Biochemist: The target is a DUF2069 domain-containing protein from a Gammaproteobacteria bacterium.

Target sequence: MQFNRVRFSYWITLTGYFGLVIGIYLWHMWIKKTPAHHMSIMLIFQLGPLMFPLRGLLAGRIYTHAWAMYLAIFYFVLGVWYAGADEDMAFGMYVIASSMLFFAGTLFYTRYASRQATDSAGKPPANHT

Starting minibinder: QIAERIIRITRAMMAPPRETIREYIRLRRERRGENPEEAEEEEEEDEELEEMMEFFEAALLEFVELVVAALQ

Co-folded model of the target and the binder:
Amino acid sequence: MQFNRVRFSYWITLTGYFGLVIGIYLWHMWIKKTPAHHMSIMLIFQLGPLMFPLRGLLAGRIYTHAWAMYLAIFYFVLGVWYAGADEDMAFGMYVIASSMLFFAGTLFYTRYASRQATDSAGKPPANHT
Amino acid sequence: QIAERIIRITRAMMAPPRETIREYIRLRRERRGENPEEAEEEEEEDEELEEMMEFFEAALLEFVELVVAALQ
């Protein structure tokens, strides 16, 4: 068995991540069809934080997945905000689902990749005190 | 009632990341051998990650309170 848990978690993370990016973008640009230019502030606020982890998530960096777990919680709460409004309930549920995937992916990737790195570094583990 | 559930769920969602980050730092510490140059950089990175964790947890709790207040 070839460490499929790490690869599976990696793809789950990206699925949730791009689900958030694409969903938020399409919601504001195409589905809501916001004509007002001040909605650009909403895009910056909601999509801006997702741009920071992009490169690290694609590269599979454990450090990036570790702090991105909290970013996933942020988008979960944002999804709850949208779900509380009747007009935006469907979008809110989508954001909640995508953020849950992102959260689960980052959580398990960090756990599995950290353990894989330790196993690769030594067998048996070095005896340190 | 609903507000209390949202805050409770958010607090519960913070525990797994905290434990996971602590395990990540522990495993990195165990991998540190007799390579002190890497150990110094890794300790600084670990301290930064712990500081970010505390900051994000505080900021998320404030954010969830704002969201709950807005929904009421």

Structural biologist: The structures and binding outcomes here are all predictions, with no measured affinities behind them.

Biochemist: What does Y24F do in the binder's first helix?

Structural biologist: It is predicted to be tolerated, but the starting design stays. Either ring rests against the target's I62, so the hydroxyl seems dispensable.

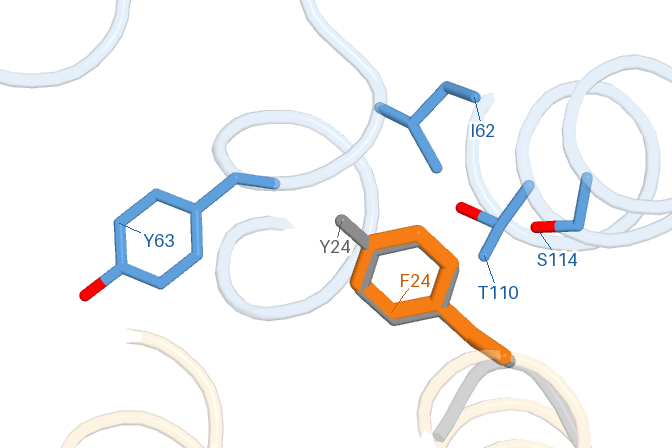
Y24F near target I62, Y63, T110 and S114, with the old side chain gray, the new one orange and target residues blue. In every panel, a dashed line is a polar contact in that particular model; the text counts only contacts that most of the models share.

Biochemist: And M13T and Y24I, with F63M and L66F in the second helix?

Structural biologist: A large predicted loss. No reliable complex emerges, so the new contacts are unknown. Shrinking M13 and replacing F63 may weaken their hydrophobic packing on target I73, F76 and F103, and on F74, V77 and L78, respectively.

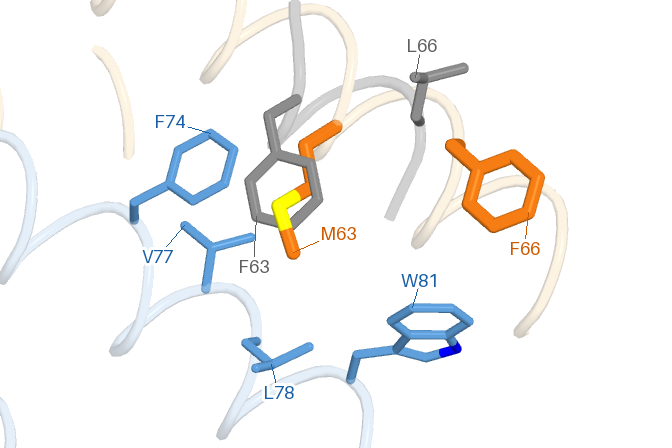
F63M and L66F near target F74, V77, L78 and W81.

Biochemist: What about P16S, in the first helix?

Structural biologist: It comes out behind in the prediction. Serine still meets the target's L107, but a polar hydroxyl may suit that greasy neighbor poorly.

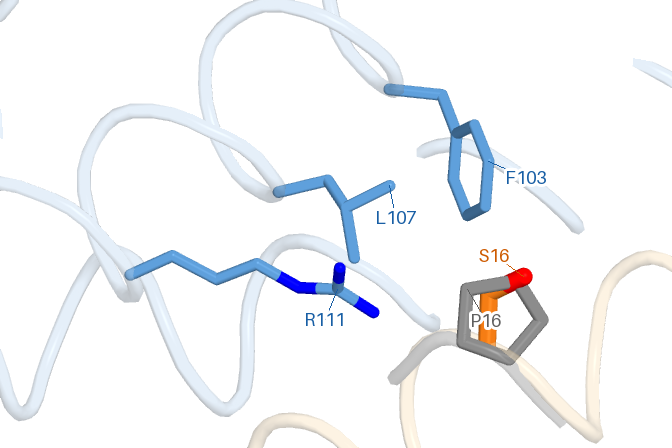
P16S near target F103, L107 and R111.

Biochemist: How do P17M, L49A, L60I and A70E fare?

Structural biologist: This mutant is a poorer predicted binder. M17 adds contact with target I73, but in the second helix A49 lets go of target Y63 and A66, and I60 loses F74. That lost packing may outweigh the addition.

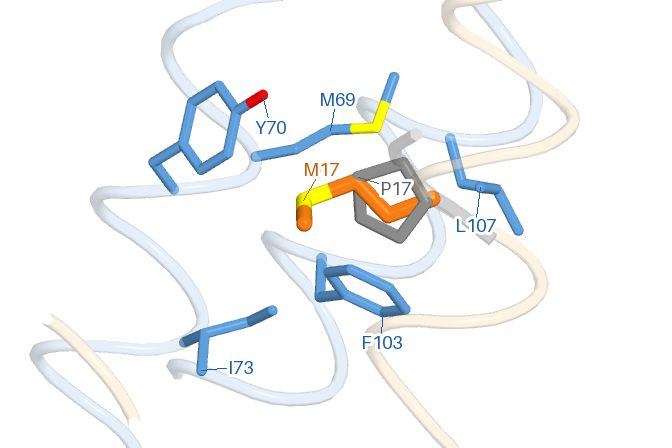
P17M near target M69, Y70, I73, F103 and L107.

Biochemist: And T10N, P16N, L49V and L66A?

Structural biologist: They are predicted to be severely damaging, leaving no trustworthy binding arrangement. Polar asparagine at 16 and a shorter side chain at 49, both formerly hydrophobic contacts, are plausible but unproven causes.

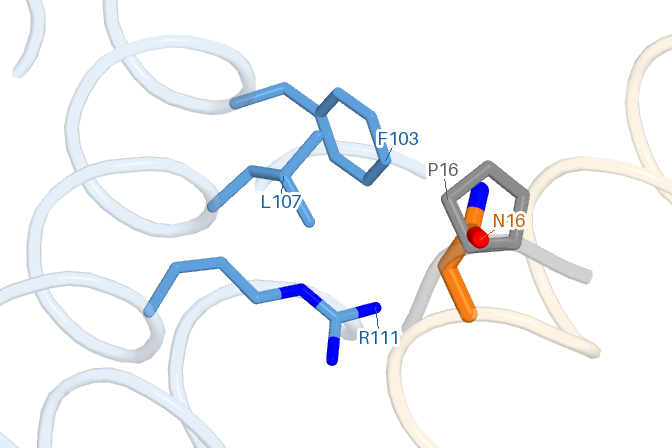
P16N near target F103, L107 and R111.

Biochemist: What happens with M14F, Y24W, E30D and V67F?

Structural biologist: A predicted loss. F14 engages target Y70 and I73, and W24 adds Y63 and S114, but F67 loses V77. The binder's I6 and I9 also leave target V80 and F76, so the larger rings may unseat that end.

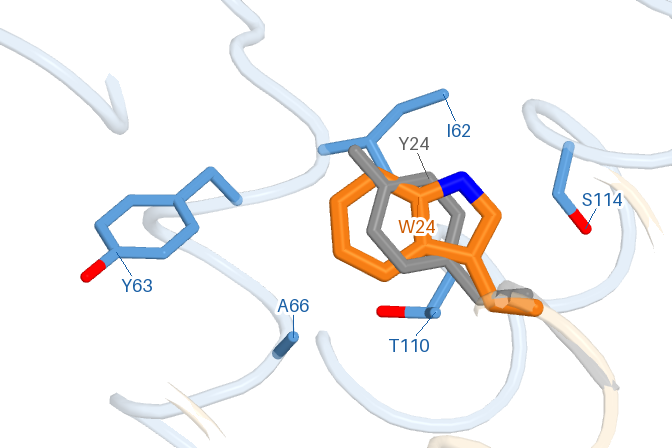
Y24W near target I62, Y63, A66, T110 and S114.

Biochemist: What of Q1S, P17T, Y24F and A70H?

Structural biologist: A predicted gain, making this the best design so far. F24 now reaches target Y63, and the binder's E45 forms a salt bridge with target R61. T17 keeps target M69 and Y70 but drops F103, H70 stays on W81, and S1 makes no lasting contact. Replacing proline may relax the first helix, though no single mutation can be credited.

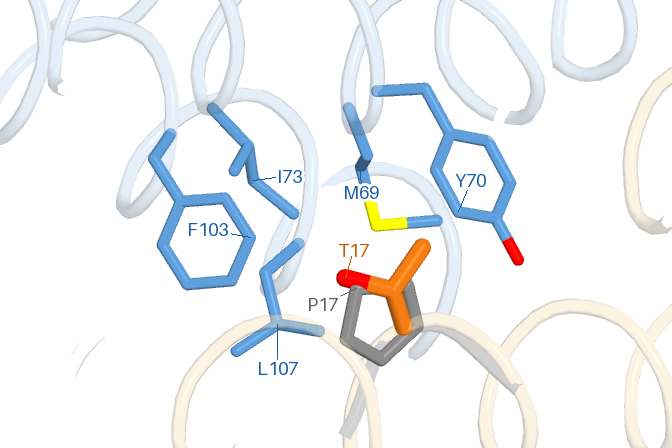
P17T near target M69, Y70, I73, F103 and L107.

Biochemist: And P16A on that design?

Structural biologist: It comes out ahead in the prediction and is carried forward. Like the proline here, alanine only grazes target L107 and R111, while the binder's M13 gains target M100. Alanine probably helps by favoring a helix without adding serine's polarity, although serine was tried in a different background.

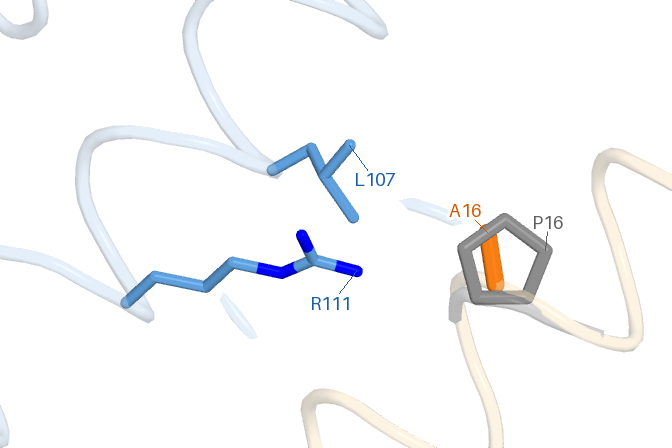
P16A near target L107 and R111.

Biochemist: How about I6L, T20M, R31W and E57L?

Structural biologist: The mutant falls far behind in the prediction. In the first helix, M20 keeps threonine's packing but loses its hydrogen bond to target R111, and W31 gives up target A117 and T118. L57 loses both packing and a hydrogen bond with target Y70. These losses probably add up.

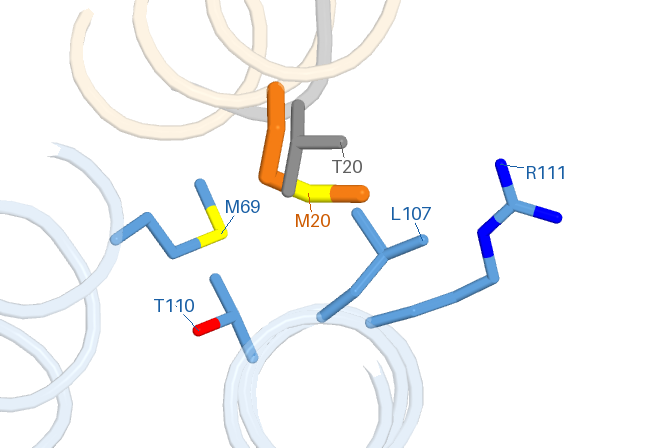
T20M near target M69, L107, T110 and R111.

Biochemist: And M13G, L27E, L60V and V67F?

Structural biologist: Together they are predicted to be damaging. G13 and V60 largely abandon the hydrophobic surface around target I73, and F67 again loses V77. E27 trades packing on target S114, R115 and T118 for a hydrogen bond to S114, apparently too little compensation.

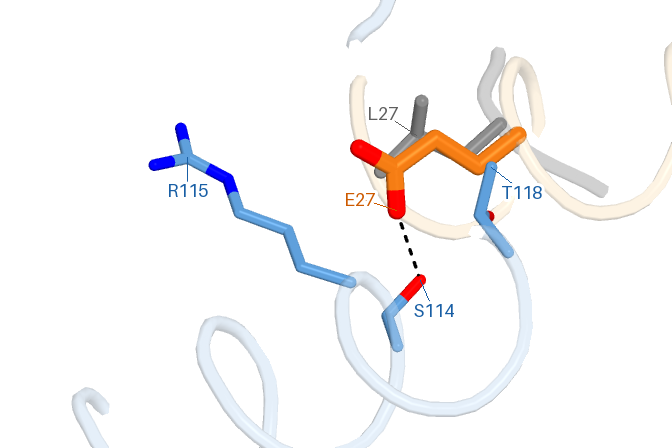
L27E near target S114, R115 and T118.

Biochemist: What do I9T, F24H, E57G and V64A do?

Structural biologist: They give a poorer predicted binder. H24 gains a hydrogen bond to target S114, while G57 loses the one to Y70. T9 and A64 still meet target F76 and V77, but with smaller side chains, so thinner packing may contribute.

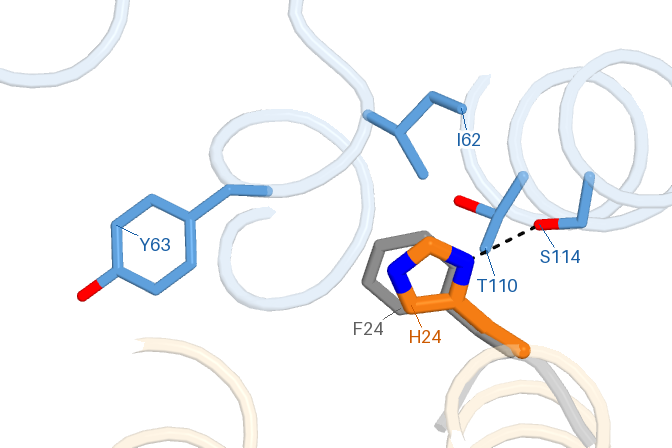
F24H near target I62, Y63, T110 and S114.

Biochemist: And I9T alone?

Structural biologist: It is predicted to be tolerated, and is not kept. Threonine preserves the first helix's contact with target F76, suggesting the previous loss needed the other mutations.

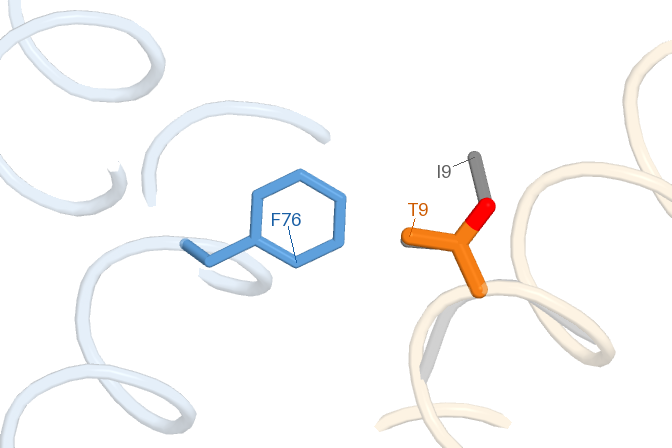
I9T near target F76.

Biochemist: What about A16V, R31S, F56M and F63Y?

Structural biologist: The prediction is about level, so the best design so far stands. V16 settles against target L107, M56 keeps Y70, and Y63 hydrogen-bonds to the target backbone at F74 and L78. S31 loses most of arginine's packing around target T118, so gains and losses may cancel.

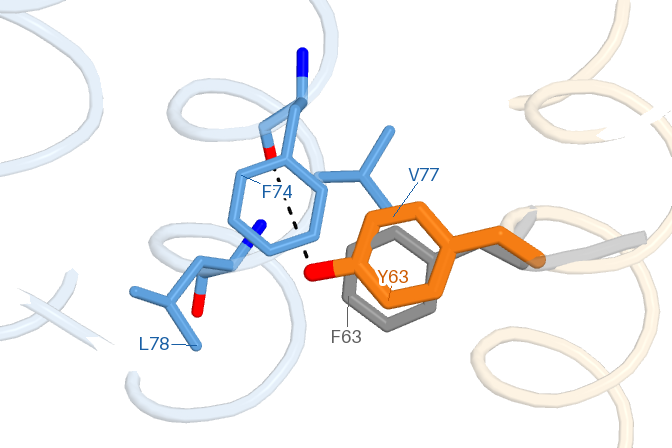
F63Y near target F74, V77 and L78.

Biochemist: How do R31K, L49Y, M52L and L60F turn out?

Structural biologist: As a large predicted loss. F60 retains leucine's partners, but K31 and L52 lose steady contact with the target. The binder's Y49 keeps target Y63 while losing A66 and W67.

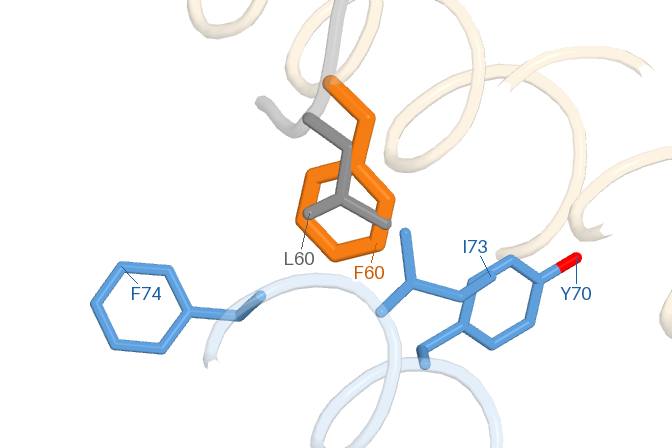
L60F near target Y70, I73 and F74.

Biochemist: And L49Y by itself?

Structural biologist: It is predicted to be damaging, though less so. Target A66 and W67 are lost again, and the binder's E45 and E48 release target Y63. The ring seems too bulky for this site, while the larger loss presumably involved the other mutations.

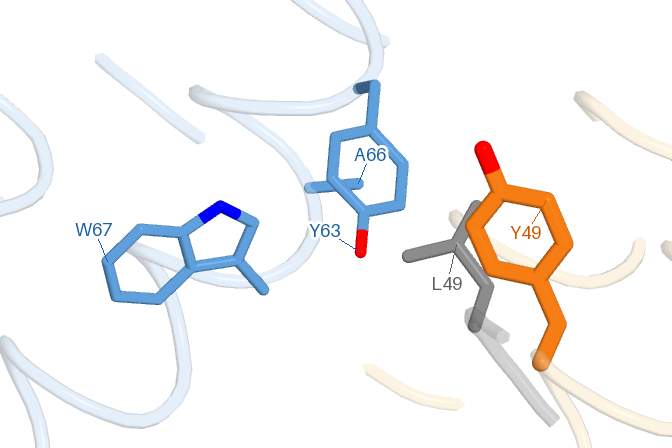
L49Y near target Y63, A66 and W67.

Biochemist: What about M14L, I21M, E57G and L66A?

Structural biologist: This is a better predicted binder and becomes the best design so far. L14 packs against target Y70 and I73, where methionine only brushed I73. M21 keeps target M69 and Y70 but drops A66, which the binder's F24 picks up along with T110. G57 gives up the hydrogen bond to target Y70, and position 66 stays clear of the interface. Improved first-helix packing may explain the gain, but the mutations are not separated.

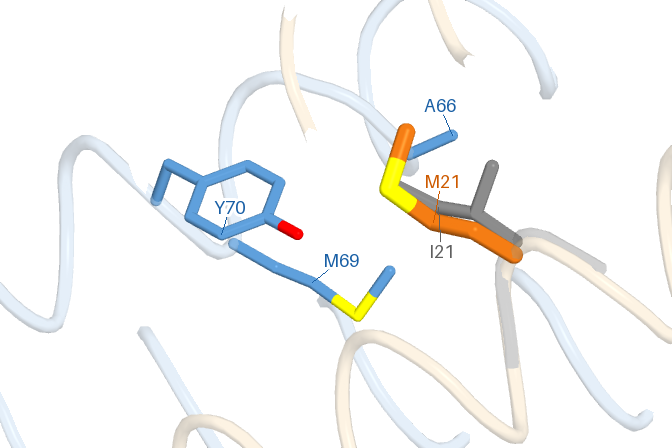
I21M near target A66, M69 and Y70.

Biochemist: And R26G?

Structural biologist: Predicted binding is essentially unchanged, and it is not kept. Neither residue holds a steady target contact at this first-helix position.

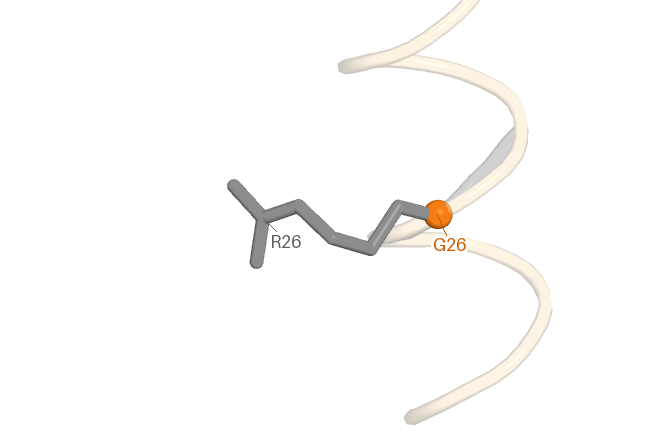
R26G, with no target residue close enough to draw.

Biochemist: Which design is best overall?

Structural biologist: The one carrying Q1S, M14L, P16A, P17T, I21M, Y24F, E57G, L66A and A70H. It is a far better predicted binder than the start, with a confidently modelled interface.

Final sequence: SIAERIIRITRAMLAATRETMREFIRLRRERRGENPEEAEEEEEEDEELEEMMEFFGAALLEFVEAVVAHLQ

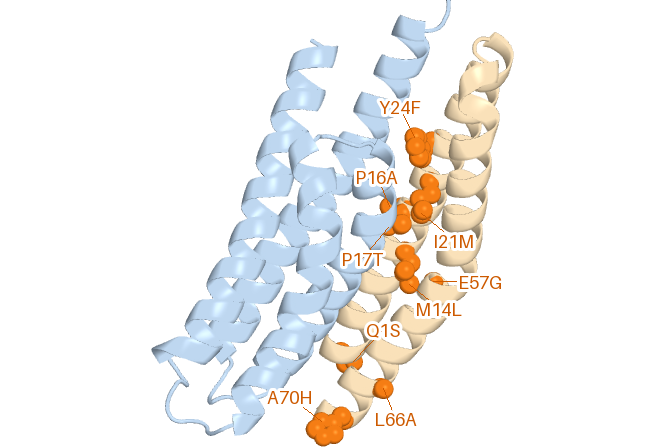
The final complex, with the target pale blue, the binder pale orange and side chains that differ from the start as orange spheres.

Biochemist: So what does this target want from a binder?

Structural biologist: The predictions favor two helices laying hydrophobic side chains along the target's helical surface. In the first, binder M13, L14 and M21 cover the region around target M69, Y70, I73 and F76, while F24 lies against I62 and Y63. Alanine suits position 16, beside target L107. In the second, medium-sized L49 fits target Y63, A66 and W67, and L60, F63, V64 and V67 cover the stretch from Y70 to W81.

Polar contacts complete the modelled interface: binder T20 with target R111, E23 with R115, R31 with T118, E45 with R61 and E48 with Y63. Positions 9 and 26 accept threonine and glycine, respectively, and the hydrogen bond from 57 can be spared.

The predictions argue against serine at 16 and tyrosine at 49. Less certainly, since these came in combinations, they disfavor shrinking 13, 49 or 60, putting phenylalanine at 67, and replacing T20 with a side chain that cannot keep its hydrogen bond.